# A nanobody against a Bacillaceae ASCH domain-containing protein

The surface that the nanobody covers on this ASCH domain-containing protein from Bacillaceae has two main parts. One is a loop bearing aromatic and acidic side chains. The other is a helical stretch near the C-terminus, where leucines and a methionine form a nonpolar face bordered by charged residues.

Target sequence: MKGLIIRAPWIDYILKGEKTWEIRGSNTAVRGRVGLIKSGTGTVIGTVEIKDSIELMLDDYRENSIKHGGDGQEALSLPYKRTYAWVLDQPSMFDEPFPYKHPMGAVIWVNLSKAMNGRLTELLEAEWEECRNGNKRER

Starting nanobody: QLQLVESGGGLVQAGGSLRLSCTASGSTYFMGWFRQGPGKEREFVAVIIVPLDLTYYVDSVKGRFTISRDNAKNTLYLQMNSLKSEDTAVYYCAAGISPRPDAPLYWGKGTRVTVSS

Backbone model:
Amino acid sequence: MKGLIIRAPWIDYILKGEKTWEIRGSNTAVRGRVGLIKSGTGTVIGTVEIKDSIELMLDDYRENSIKHGGDGQEALSLPYKRTYAWVLDQPSMFDEPFPYKHPMGAVIWVNLSKAMNGRLTELLEAEWEECRNGNKRER
Amino acid sequence: QLQLVESGGGLVQAGGSLRLSCTASGSTYFMGWFRQGPGKEREFVAVIIVPLDLTYYVDSVKGRFTISRDNAKNTLYLQMNSLKSEDTAVYYCAAGISPRPDAPLYWGKGTRVTVSS
Repeated sequence: MKGLIIRAPWIDYILKGEKTWEIRGSNTAVRGRVGLIKSGTGTVIGTVEIKDSIELMLDDYRENSIKHGGDGQEALSLPYKRTYAWVLDQPSMFDEPFPYKHPMGAVIWVNLSKAMNGRLTELLEAEWEECRNGNKRER
Repeated sequence: QLQLVESGGGLVQAGGSLRLSCTASGSTYFMGWFRQGPGKEREFVAVIIVPLDLTYYVDSVKGRFTISRDNAKNTLYLQMNSLKSEDTAVYYCAAGISPRPDAPLYWGKGTRVTVSS
């Protein structure tokens, strides 16, 4: 599973179902369910379905401000040289954020299958060692 | 306290299959399987991260074992195919209710799997 990095407040609007278009300067071939990473937190806070990636003309951007949550109706130009709406559906927010190991230099995508494997394995191995030795961590 | 109840263990011939089940009494953040063979230390087998549906396996079972979950029943499964004598162990269900590193793990009593030649 891939994780998509998004800043607040936009990630919160996506998880509420209020923002269905994520505006990006490039196309994506990624489809299906992805994790949502709140930028700067080191956590995955939910998931969303990526349904499509649509290149926008200025009129498309202006007419769909309710979907992307930006200032599109008064826009004089697109926010990028080539502007895409990544079409989102079926947001789901977790009860608690899930920590992951952020790869150095990742700004858009994280491979969560790799980034979470090391973290989870370390946690489970520590609990296993305590059980094998008859010791329990007390708190 | 979260309770875990395993079932599905038994005697099977090498090359055979078994399906283990573990039912949790409440919501879980992750669930997995550990095993302890005769005269061996307990080892990790497989885990699922429930909210992400992400799975991890120890290398010795990859391609033979499949972990899955029925969310409606709070039930974890381990489908074990192409069983070998070295898979003989007591299999323990484990679960966590929080992603926090200091949160406790909960353990089942175990279910015995014996693979005969």

Residues are numbered sequentially along each chain, with no antibody scheme. All structures and outcomes come from computation, and none is confirmed by experiment. Each round makes its replacements in the running best and is compared with it.

## Binder loops facing the target's loop

Round 1 pairs S98T with P99A. Binder Ser98 hydrogen-bonds to target Glu96, and binder Pro99 rests against target Glu96 and Phe98. The predicted verdict is a loss. The variant cannot be placed reliably on the target, so its contacts offer no explanation, though giving up proline may loosen this binder loop.

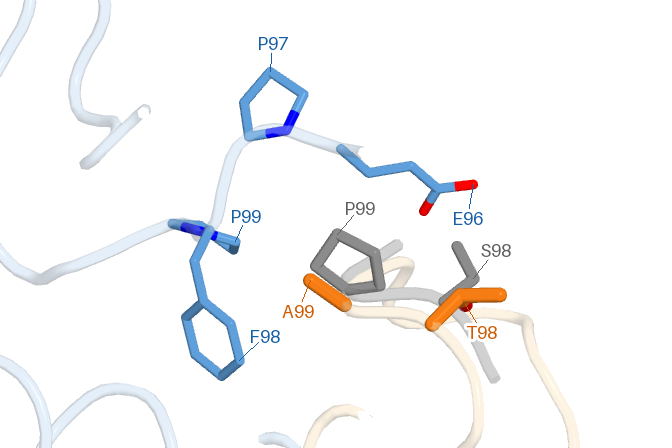
S98T and P99A near target Glu96 and Phe98, with old side chains in gray, new ones in orange and target residues in blue. Only one of the repeated predictions is pictured each time, with dashes for its possible hydrogen bonds; only those that persist from model to model count as bonds in the text.

Round 2 combines L52I and P99L. Binder Leu52 touches target Met1, Phe94 and Met116, while the proline lies against target Glu96 and Phe98. This variant is predicted to bind less strongly. Its placement is again uncertain, and the effect of moving the branch point at position 52 cannot be separated from that of losing proline.

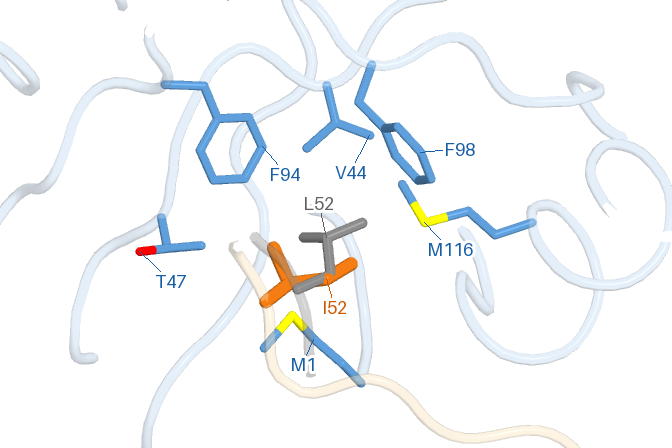
L52I among target Met1, Phe94, Phe98 and Met116.

Round 3 makes Y29V and P99F, replacing two binder residues that both touch target Phe98. For this binder, the pair is predicted to be binding-neutral, and the starting design remains the running best. Val29 makes no consistent contact, while Phe99 lies against the target's Phe98 and Pro99. The new ring may compensate for the lost one, or both replacements may matter little.

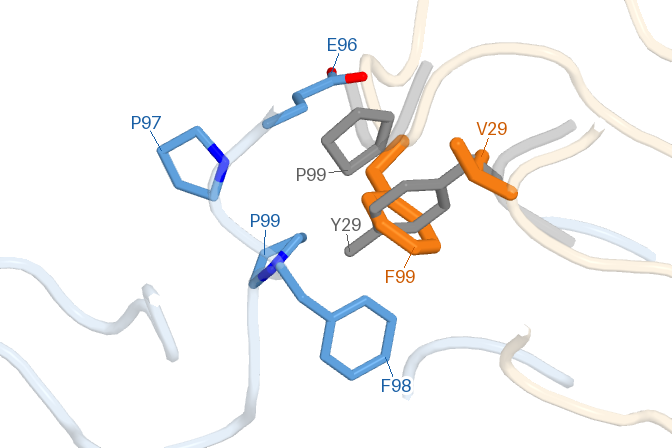
Y29V and P99F beside target Glu96, Phe98 and Pro99.

## Between the target's loop and helical face

Round 4 introduces F30I and G96K. Binder Phe30 sits on target Leu120, Leu123 and Leu124, and Gly96 has no regular partner. The computed verdict is a gain, and both replacements enter the running best. Ile30 touches target Phe98 and Leu120, and Lys96 just grazes target Leu123. Isoleucine may fit better between loop and helix, and lysine may suit the acidic surroundings, but neither is tested alone.

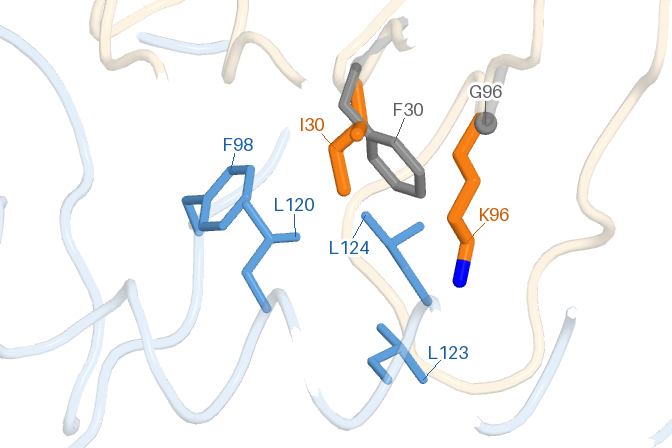
F30I and G96K with target Phe98, Leu120, Leu123 and Leu124.

Round 5 tries I97T, where the binder's isoleucine only brushes target Glu96. The I97T variant is expected to bind about as strongly, and it is not kept. Thr97 has no lasting contact with the target, which suggests that this side chain contributes little to the interface.

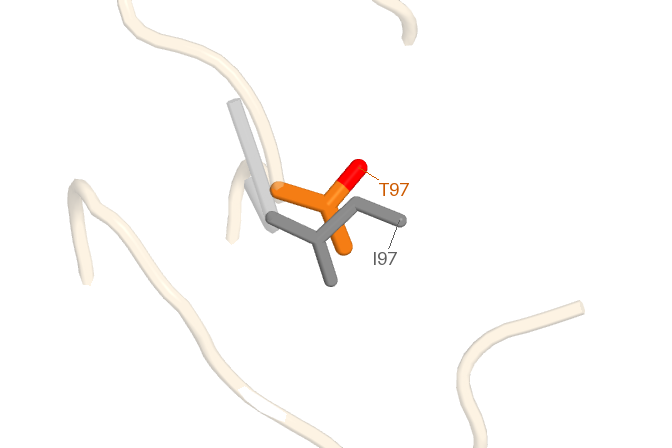
I97T, with no target residue near enough to be drawn.

Round 6 makes I30W and L52W. Binder Ile30 meets target Phe98 and Leu120, and Leu52 meets target Met1, Phe94 and Met116. The pair is predicted to hinder binding severely. No dependable arrangement of the complex emerges. One or both indole rings may be too bulky for spaces that hold smaller aliphatic side chains.

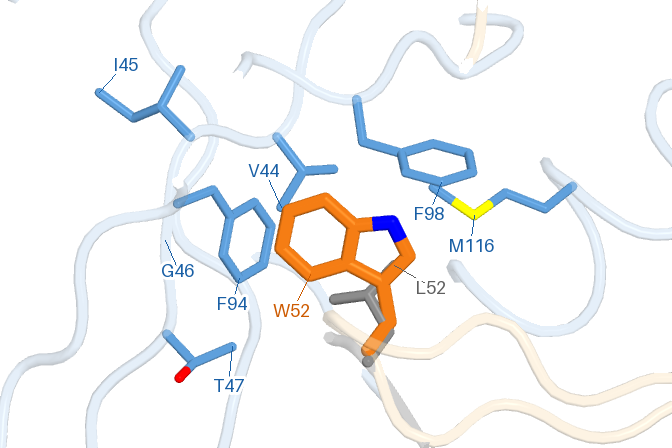
L52W, with the variant overlaid on the earlier design's pose, near target Val44, Thr47, Phe94, Phe98 and Met116.

Round 7 pairs L54V with P99I. Binder Leu54 touches target Leu112, and binder Pro99 touches the target's Glu96, Phe98 and Pro99. The modelled result is a loss. Val54 meets target Met116 instead, while Ile99 makes a backbone hydrogen bond to target Glu96 and contacts target Phe98, Pro99 and Leu123.

Elsewhere, binder Tyr56 loses its hydrogen bond to target Ser113 and its contact with Met116, and binder Arg42 trades target Trp128 for Cys131. The binder may shift in a way that costs more than the new contacts return.

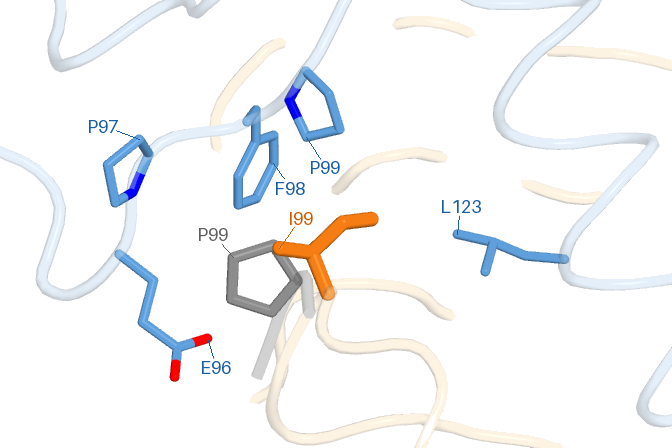
P99I beside target Glu96, Phe98, Pro99 and Leu123.

## The flanks of the site

Round 8 tries Y29R. In the running best, binder Tyr29 hydrogen-bonds to the backbone of target Asp95 and Glu96 and leans on Glu96 and Phe98. The Y29R variant is expected to bind about as strongly, so tyrosine stays. Arg29 forms a salt bridge with target Asp95 and still touches Phe98. That target ring gains binder Pro51 but loses Ile30, and binder Trp107 leaves target Trp128. These exchanges seem roughly to cancel.

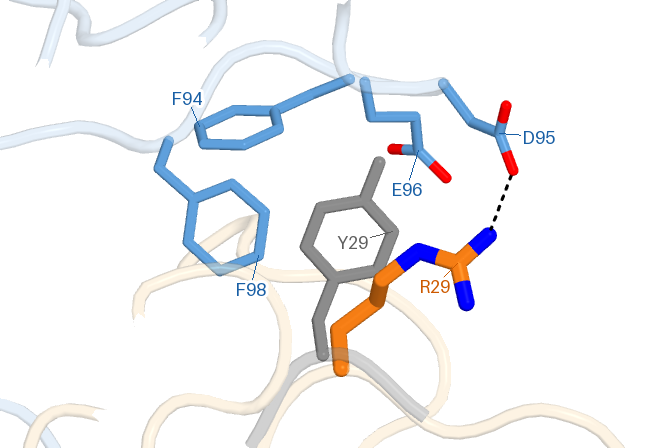
Y29R near target Asp95, Glu96 and Phe98.

Round 9 combines Y56A and L105K. Binder Tyr56 hydrogen-bonds to the backbone of target Ser113 and covers Met116, Asn117 and Leu120, while binder Leu105 touches target Glu127. Together the replacements hinder predicted binding. Ala56 scarcely reaches target Asn117 and Leu120. Lys105 hydrogen-bonds to the backbone of target Leu124 and touches Glu127, as binder Lys96 now does too. These additions probably fail to make up for the tyrosine's broad coverage, although Y56A is not isolated.

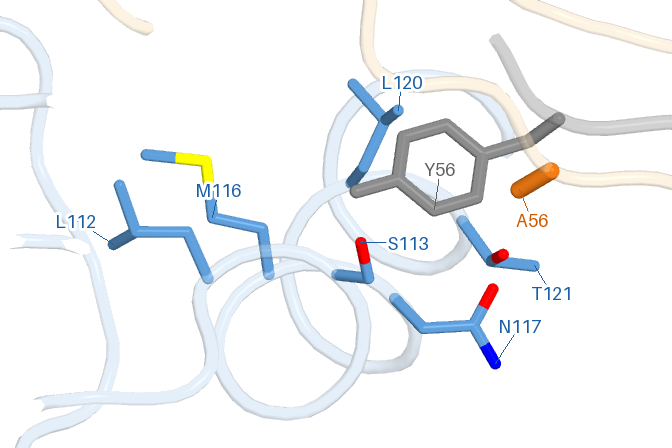
Y56A against target Ser113, Met116, Asn117 and Leu120.

Round 10 makes Y29F and K96D. Binder Tyr29 bonds to the target backbone at Asp95 and Glu96, and Lys96 lightly touches target Leu123. The predicted verdict is a large loss, with no trustworthy placement to inspect. Phenylalanine lacks the tyrosine hydroxyl, and aspartate may be repelled by nearby target Glu127. Either could contribute.

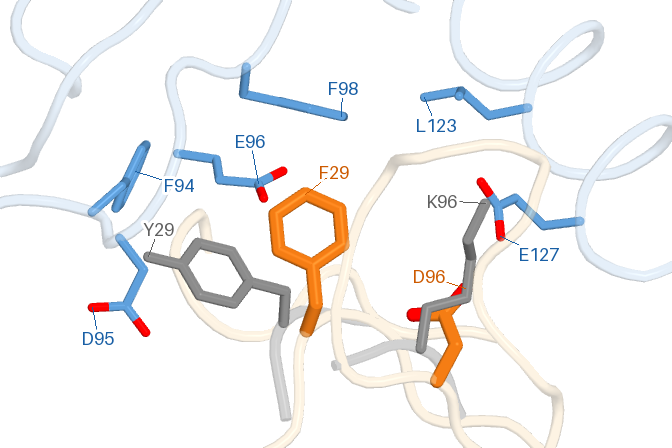
Y29F and K96D with target Asp95, Glu96, Phe98, Leu123 and Glu127.

Round 11 pairs P51W with K96V. Binder Pro51 rests on target Phe94, and Lys96 skims target Leu123. This variant is predicted to bind far less strongly, and its position on the target is unresolved. Tryptophan may crowd the target's aromatic loop, and valine removes a positive charge that could be useful even with little direct contact.

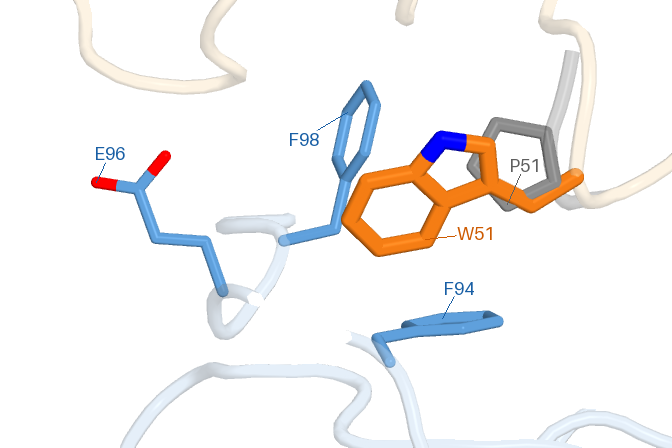
P51W beside target Phe94, Glu96 and Phe98.

## Around target Phe98 and Leu120

Round 12 introduces I49L and P101Q. Binder Ile49 sits among target Phe98, Met116 and Leu120, while Pro101 only just reaches target Arg119, Leu123 and Glu127. For this binder, the pair is predicted to help binding, and both replacements are carried forward.

Leu49 keeps the same partners. Gln101 hydrogen-bonds to target Arg119 and to the backbone of Glu122, which it also lies against. Binder Pro51 and Leu52 now reach target Phe98, although binder Trp107 leaves target Trp128. The benefit could come from the new polar bonds, closer packing around Phe98, or both.

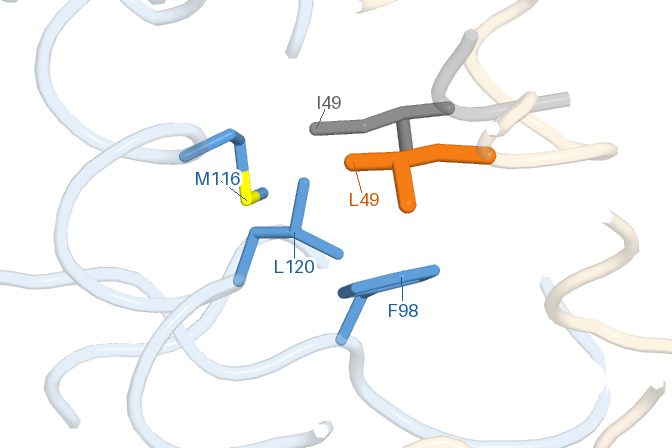
I49L among target Phe98, Met116 and Leu120.

Round 13 tries Y29W, replacing the binder tyrosine that engages target Asp95, Glu96 and Phe98. The computed verdict is a large loss. Trp29 touches target Phe94 instead, and binder Ile30, Pro51 and Leu52 all lose target Phe98. New contacts form from binder Leu54 to target Ser113 and from binder Lys96 to target Glu127. The larger ring appears to disrupt the cluster around Phe98 by more than these can offset.

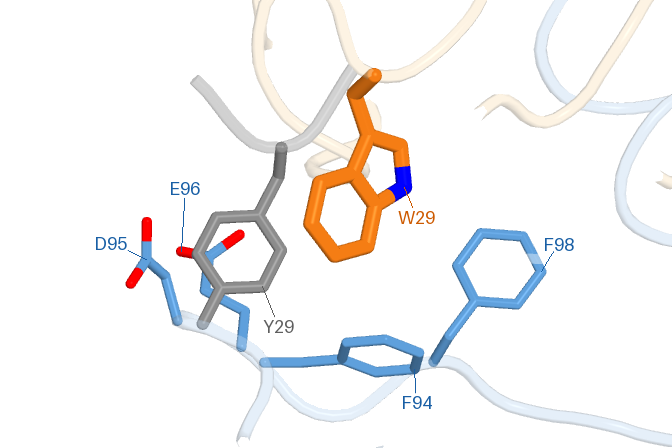
Y29W near target Phe94, Asp95, Glu96 and Phe98.

Round 14 makes Y29M at the same tyrosine, with its backbone hydrogen bonds and its packing against target Glu96 and Phe98. The Y29M variant is predicted to bind more strongly, and it becomes the running best. Met29 retains both packing contacts without the hydrogen bonds. Those bonds therefore seem dispensable, and a flexible nonpolar chain may settle against the loop more easily than a ring.

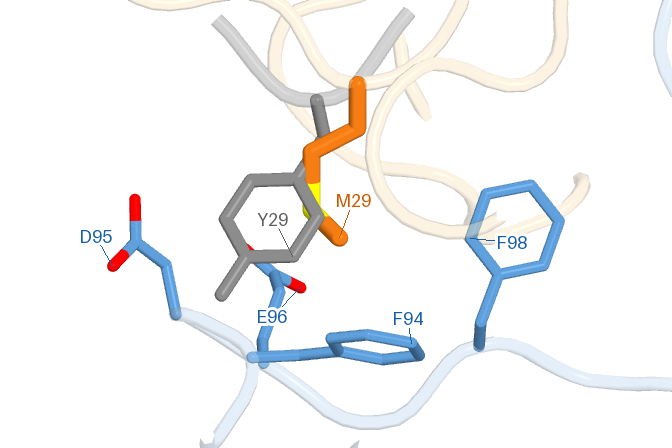
Y29M near target Phe94, Asp95, Glu96 and Phe98.

Round 15 combines V47S and S98H. Binder Val47 lies on target Leu120 and Leu124, and Ser98 hydrogen-bonds to target Glu96. The pair is expected to hinder binding greatly, and it is dropped. Ser47 hardly meets the two leucines, whereas His98 keeps the bond to Glu96 and also presses against it.

Binder Pro51 and Leu52 lose target Phe98, and binder Tyr56 loses its packing against target Ser113. Binder Ile30 picks up the two target leucines, and binder Glu41 gains a salt bridge to target Arg132. A small polar residue on the leucine face is a plausible cause, though histidine may share the responsibility.

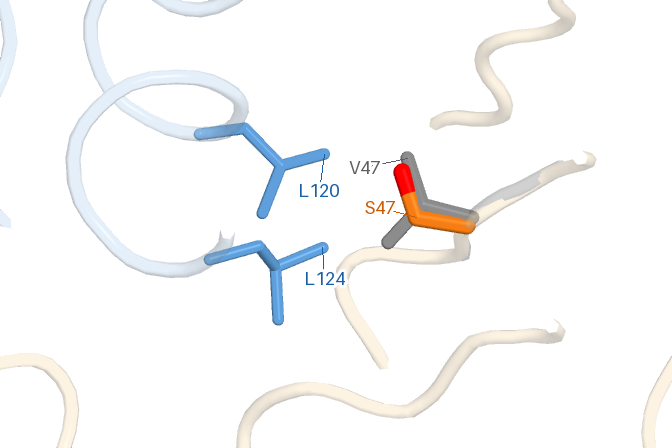
V47S facing target Leu120 and Leu124.

## The whole interface

The best design overall is the round 14 variant, carrying Y29M, F30I, I49L, G96K and P101Q. It is predicted to bind far better than the start, and its interface is modelled with confidence.

Final nanobody: QLQLVESGGGLVQAGGSLRLSCTASGSTMIMGWFRQGPGKEREFVAVILVPLDLTYYVDSVKGRFTISRDNAKNTLYLQMNSLKSEDTAVYYCAAKISPRQDAPLYWGKGTRVTVSS

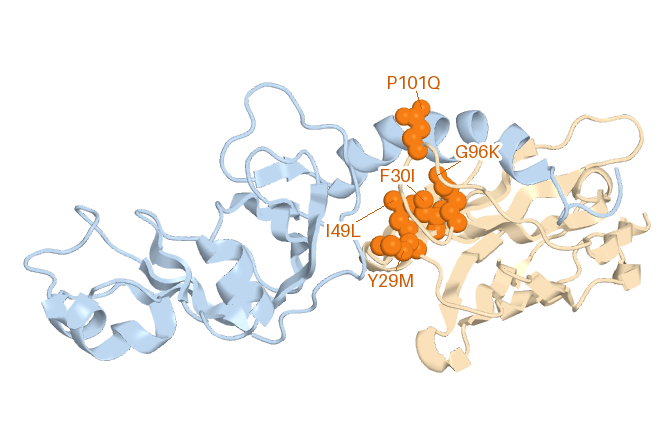
The final complex, with the target in pale blue, the binder in pale orange and side chains that differ from the start as orange spheres.

The predictions favor moderately sized nonpolar side chains around target Phe98, supplied by binder Met29, Ile30, Leu49, Pro51, Leu52 and Pro99. On the helical face, they favor a nonpolar residue such as binder Val47 over target Leu120 and Leu124, and the broad, hydrogen-bonding ring of binder Tyr56. Polar binder residues suit the edges: Ser98 bonds to target Glu96, Lys96 bonds to the backbone of target Leu123, and Gln101 lies against target Glu122. Of the retained replacements, only Y29M is tested alone.

The predictions disfavor tryptophan at binder position 29. Less certainly, because these replacements come in pairs, they also disfavor tryptophan at 30, 51 or 52, small side chains at 47 or 56, aliphatic substitutes for the proline at 99, and removal of the positive charge at 96.